Scientist: A lone arginine stands out on this site, the only charged side chain in a largely nonpolar patch. It belongs to a bacterial XRE-family antidote protein from a plasmid maintenance system.

The target is: MTDKLPPIHPGEILREDFMLPLGLSSNALARAIGVTPARINEIVREKRGITAETALRLARFFGTEVDLWRNLQ

The starting minibinder, 76 residues long, is: SRFSPAEIAAKIKSIGDRIIAEYRERGGFAGKTPAEIRAIFLDEIRKAGLEDISEDDFQIYFAAFYAQLAKQGLLQ

Modelled complex:
Amino acid sequence: MTDKLPPIHPGEILREDFMLPLGLSSNALARAIGVTPARINEIVREKRGITAETALRLARFFGTEVDLWRNLQ
Amino acid sequence: SRFSPAEIAAKIKSIGDRIIAEYRERGGFAGKTPAEIRAIFLDEIRKAGLEDISEDDFQIYFAAFYAQLAKQGLLQ
């Protein structure tokens, strides 16, 4: 087995804990927070981290603390 | 649609507020899955005659409603 669990990418949290349970597509989320669907897709595919600005927009939309999105990186 | 996007958003916000008020008196949404809560929300939208909103708009409205439930401690 792996020696430790890998660090949790914020894209995993966004995908598994928010988007999938809520039935929220990348297109809908992108429109809701004012970013491109490509940006969301890259985040959920764990190809991109979350900038401070995007973290603020996610926190505002989902009602979370900003540090949820920033501290997972 | 019969209503502007802003009017639709306001009506859906009002529906969400009414659902929150009702379920707060009943102990919240304890034991309900997101899918079950989604069905409740959709049913109220249908009853109000707002079913023809786009799927993307519905997803946004439901996610915002769900976030409000979490913020108010109604998901336990």

How do they meet?

Colleague: Mostly through the binder's third helix, which runs from that arginine, Arg31, across the target's Ala28 and Leu24 to its Phe61 and Phe62. All structures and outcomes here come from a structure prediction model, with no binding measured.

Scientist: What happens when the binder's alanine 67, in that helix, goes to aspartate?

Colleague: Predicted affinity falls sharply. Ala67 rests against the target's Phe62, whereas the aspartate variant has no reliable docked position. Burying a charge against an aromatic ring is probably too costly.

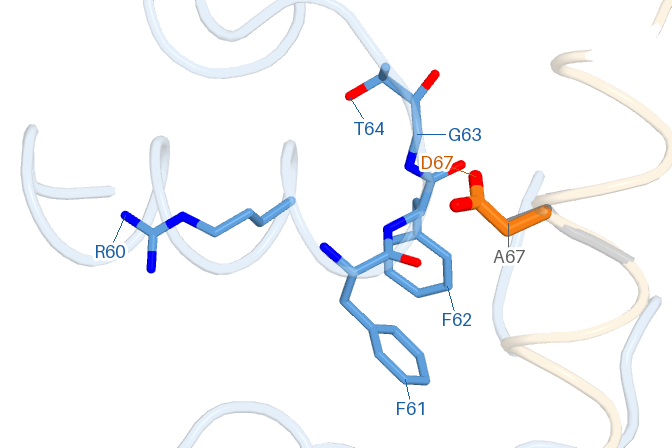
Alanine 67 to aspartate, laid onto the earlier design's pose near target Phe61, Phe62 and Gly63, with the old side chain gray, the new one orange and target residues blue. These views use one predicted model apiece and draw its polar contacts as dashes; the discussion ignores those that don't recur across predictions.

Scientist: And alanine 67 to valine?

Colleague: That is a better predicted binder and becomes the current lead. Valine touches the same target Phe62, and its extra methyl groups likely cover more of the ring.

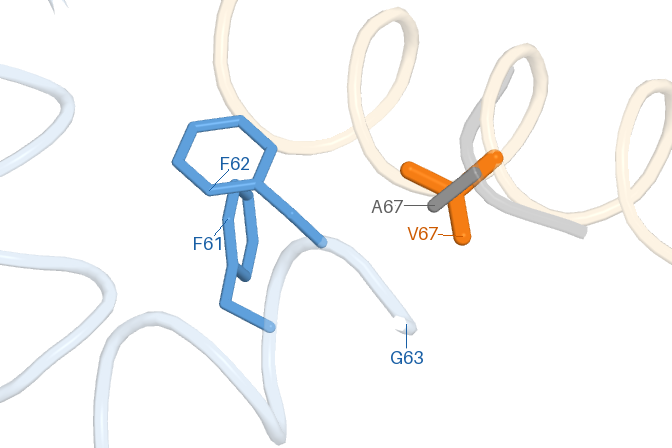
Alanine 67 to valine, with target Phe61, Phe62 and Gly63.

Scientist: What about proline 34 to glutamate in the second helix, together with phenylalanine 62 to glutamate in the third?

Colleague: The pair comes out far behind in the prediction. In the lead, Pro34 lies against the target's Pro21 and the binder's Phe62 against the target's Leu22. With charges replacing both nonpolar groups, the docking becomes uncertain, though neither swap can be singled out.

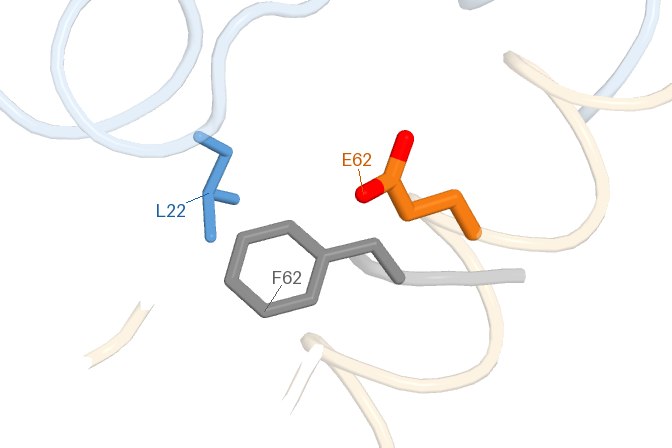
Phenylalanine 62 to glutamate, with target Leu22.

Scientist: How does serine 54 to aspartate fare, in the loop before the third helix?

Colleague: Predicted affinity rises, and this is now the current lead. Ser54 only grazes the target's Arg31, but aspartate forms a salt bridge with it. The binder's Asp56 gains one too, joining Asp57, so the benefit plausibly comes from surrounding the positive charge with carboxylates.

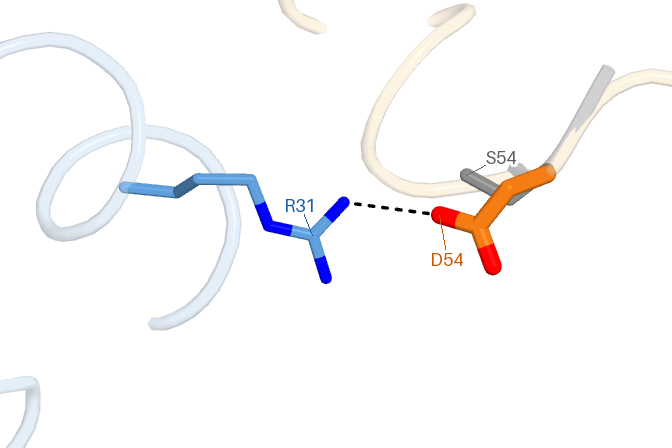
Serine 54 to aspartate, with target Arg31.

Scientist: Back in the third helix, what does glutamine 59 to tyrosine do?

Colleague: It gives a poorer predicted binder. Gln59 lies against the target's Gly23 and Ala28 and hydrogen-bonds to both the backbone and side chain of Ser25. Tyrosine keeps only Gly23. The binder's Asp56 picks up a hydrogen bond to Ser25, but its Arg38 loses one to the backbone of target Leu22. The ring seems a poor substitute for a flexible amide.

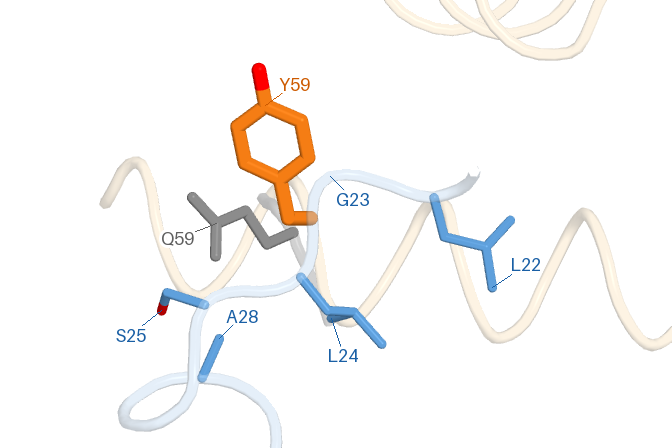
Glutamine 59 to tyrosine, with target Gly23, Ser25 and Ala28.

Scientist: Suppose isoleucine 45 goes to valine and alanine 64 to glutamine in the same round?

Colleague: That design comes out ahead in the prediction, so both swaps enter the current lead. Position 45, in the second helix, has no lasting contact with the target either way. In the third helix, Ala64 hardly reaches the target's Phe61, while the longer glutamine settles against it. That may explain the gain, but neither swap appears alone.

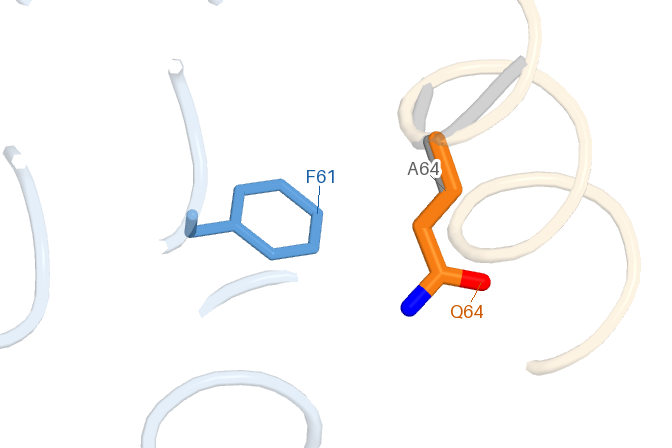
Alanine 64 to glutamine, with target Phe61.

Scientist: What comes of valine 67 to glutamate?

Colleague: It is expected to be a much weaker binder. Glutamate still lies against the target's Phe62 and reaches Gly63 as well, but neither offers a countercharge. As with aspartate, the likely cost is pulling a carboxylate away from water.

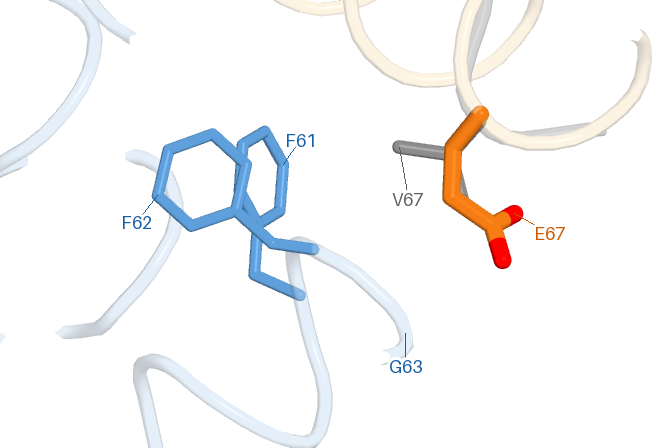
Valine 67 to glutamate, with target Phe61, Phe62 and Gly63.

Scientist: A turn further along the helix, lysine 71 to arginine?

Colleague: Predicted affinity is essentially unchanged, and the lead keeps lysine. Both side chains merely brush the target's Gly63, so exchanging positive groups at this edge appears to matter little.

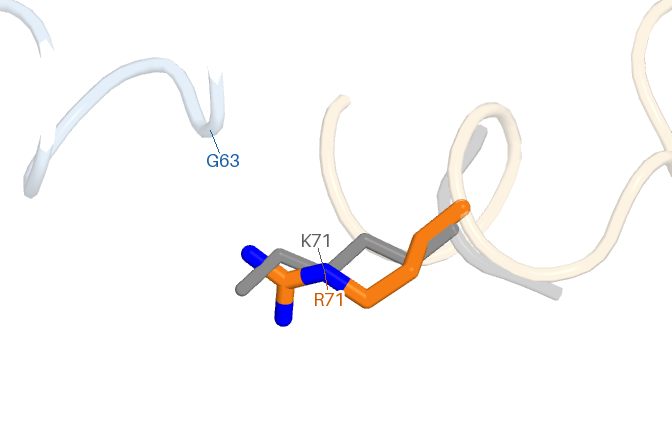
Lysine 71 to arginine, with target Gly63.

Scientist: Near the start of that helix, how about aspartate 56 to valine?

Colleague: It comes out about level in the prediction and is not kept. Asp56 touches the target's Asn27 and Ala28 and forms a salt bridge with Arg31. Valine gives up the bridge but lies against the same residues. Perhaps that packing compensates, or Asp54 and Asp57 already satisfy the arginine.

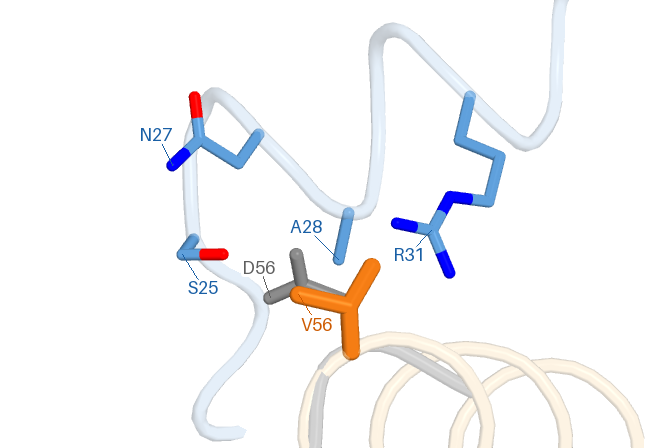
Aspartate 56 to valine, with target Asn27, Ala28 and Arg31.

Scientist: And tyrosine 66 to phenylalanine?

Colleague: The prediction hardly moves, so tyrosine stays. Either ring rests on the target's Leu22, which suggests the hydroxyl adds little.

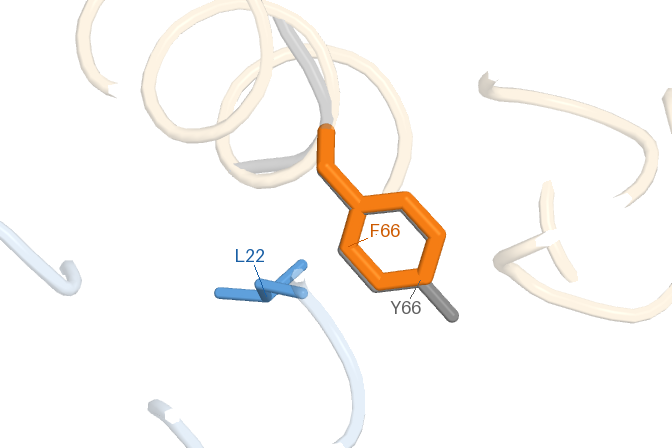
Tyrosine 66 to phenylalanine, with target Leu22.

Scientist: What follows from proline 34 to glutamine combined with aspartate 57 to tyrosine?

Colleague: A far poorer predicted binder. The lead has Pro34 against the target's Pro21 and Asp57 paired with Arg31, while the variant cannot be placed with confidence. Either loss could be responsible. Both rounds that replace Pro34 fall badly, but each includes another swap.

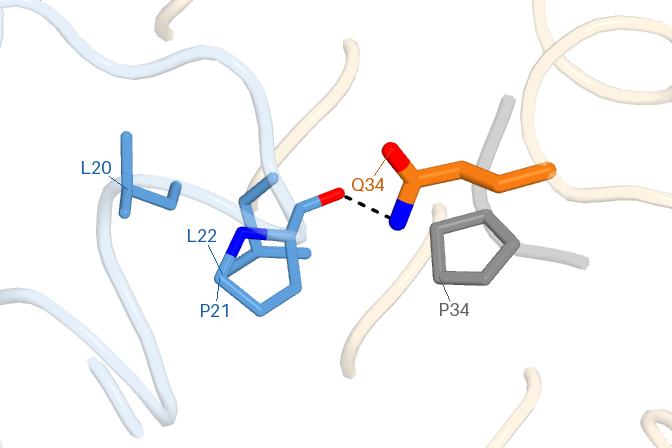
Proline 34 to glutamine, with target Leu20, Pro21 and Leu22.

Scientist: Where does isoleucine 60 to tryptophan, in the third helix, leave things?

Colleague: Far behind the current lead in the prediction. Ile60 nestles among the target's Ala28, Arg31, Ala32 and Phe61, and with tryptophan no dependable complex emerges. The indole is hydrophobic too, but probably too bulky for this hollow.

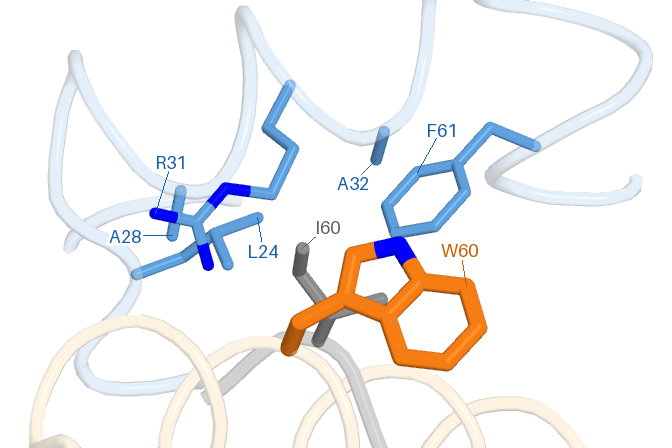
Isoleucine 60 to tryptophan, with target Ala28, Arg31, Ala32 and Phe61.

Scientist: What about glutamine 59 to asparagine?

Colleague: Predicted affinity falls. Asparagine touches the target's Gly23 and hydrogen-bonds to its backbone, but loses glutamine's bonds to Ser25 and its packing with Leu24 and Ala28. The binder's Ala63 gains contact with target Leu22, while Asp56 and Ile60 let go of Arg31. Since tyrosine also loses Ser25, this spot seems to need an amide with glutamine's reach.

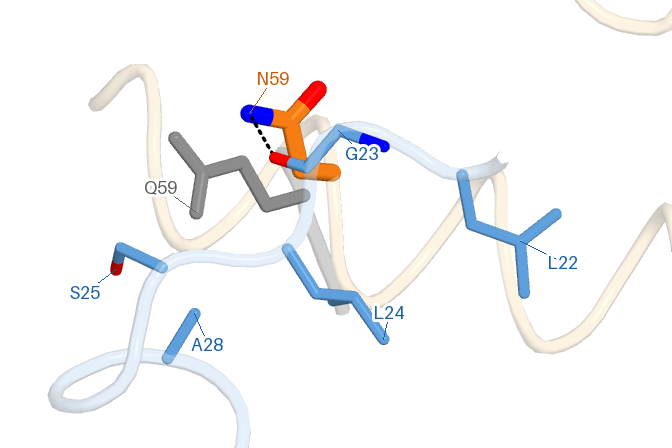
Glutamine 59 to asparagine, with target Gly23, Leu24, Ser25 and Ala28.

Scientist: And if tyrosine 66 goes to valine?

Colleague: It is expected to bind about as well, and the lead is unchanged. Valine still meets the target's Leu22, so a modest nonpolar group apparently serves as well as a ring.

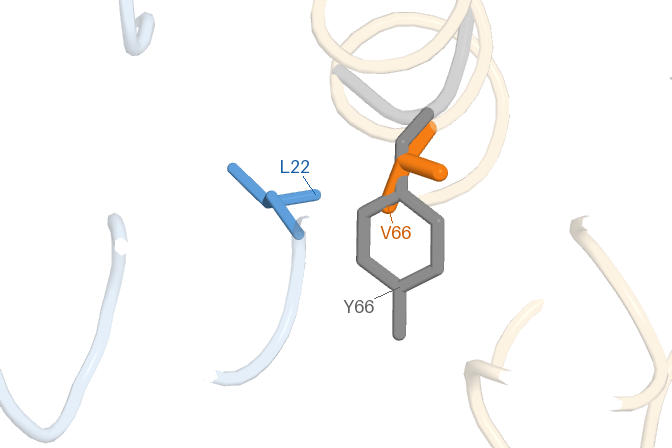
Tyrosine 66 to valine, with target Leu22.

Scientist: How does valine 67 to asparagine compare?

Colleague: It is expected to be a weaker binder. Asparagine keeps the contact with target Phe62 and adds a hydrogen bond to the backbone of Phe61. That presumably does not repay the burial of a polar group, although the drop is smaller than with glutamate.

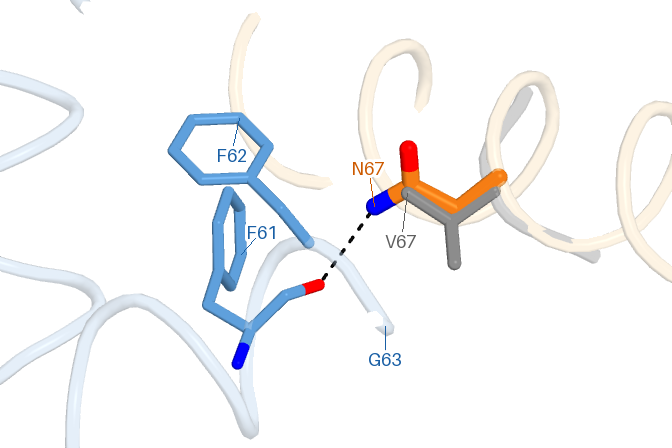
Valine 67 to asparagine, with target Phe61, Phe62 and Gly63.

Scientist: One helical turn earlier, alanine 63 to lysine?

Colleague: Predicted affinity drops steeply. Ala63 tucks its methyl against the target's Leu24 and Phe61, and the lysine variant finds no convincing binding position. A long, charged chain likely has neither room nor a partner there.

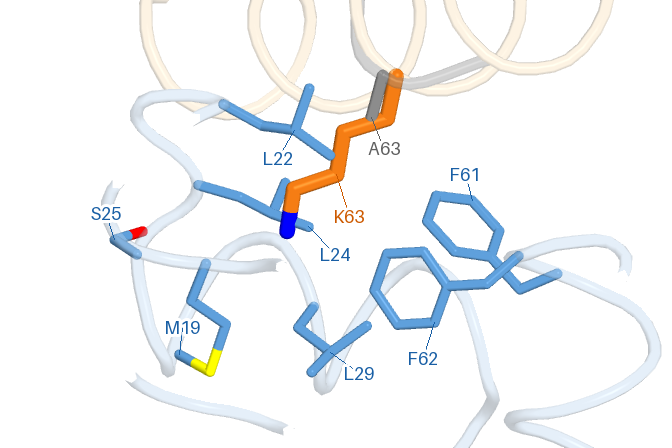
Alanine 63 to lysine, laid onto the earlier design's pose near target Leu22, Leu24 and Phe61.

Scientist: What about aspartate 56 to glutamate along with valine 67 to proline?

Colleague: Together they come out behind in the prediction. Glutamate preserves the contacts with target Asn27 and Ala28 and the salt bridge to Arg31. Proline, unlike valine, scarcely meets target Phe62, and the binder's Ile60 loses touch with Arg31. Proline also tends to disrupt helices, making it the likelier cause, but the swaps are not separated.

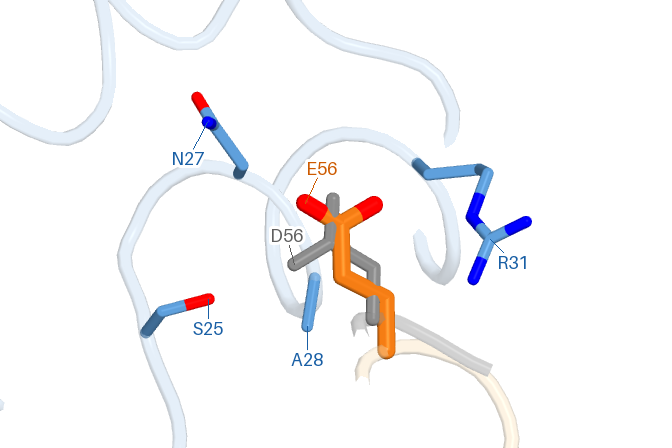
Aspartate 56 to glutamate, with target Asn27, Ala28 and Arg31.

Scientist: Which design is best overall?

Colleague: The one carrying isoleucine 45 to valine, serine 54 to aspartate, alanine 64 to glutamine and alanine 67 to valine. It is a far better predicted binder than the start, with a confidently modelled interface.

Its sequence is: SRFSPAEIAAKIKSIGDRIIAEYRERGGFAGKTPAEIRAIFLDEVRKAGLEDIDEDDFQIYFAQFYVQLAKQGLLQ

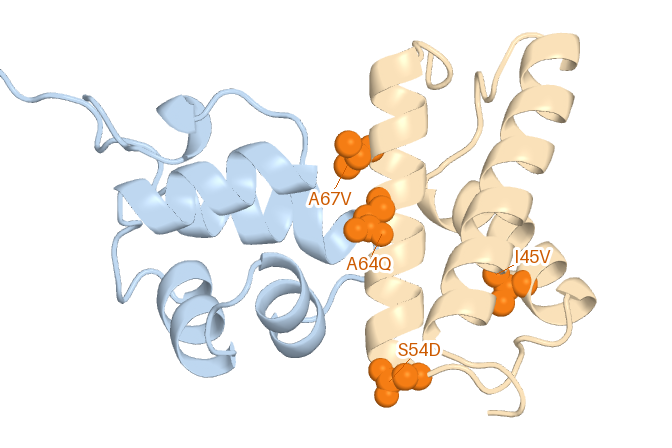
The whole final complex, with the target pale blue, the binder pale orange and side chains that differ from the start as orange spheres.

Scientist: So what does this target want from a binder?

Colleague: The predictions favor a helix with closely fitted nonpolar side chains: Ile60 among the target's Ala28, Ala32 and Phe61, little Ala63 against Leu24 and Phe61, and Val67 on Phe62. They favor glutamine at 59, reaching target Ser25, and acidic residues around Arg31, with the clearest support for Asp54. The binder's Pro34, Asp57, Phe62 and Gln64 look worth keeping, though the evidence comes only from paired swaps. Positions 56, 66 and 71 show some tolerance.

The predictions disfavor a bulky ring at 60, a long, charged chain at 63, a shorter amide or a ring at 59, and acidic or amide groups at 67, even when these add a contact or a hydrogen bond.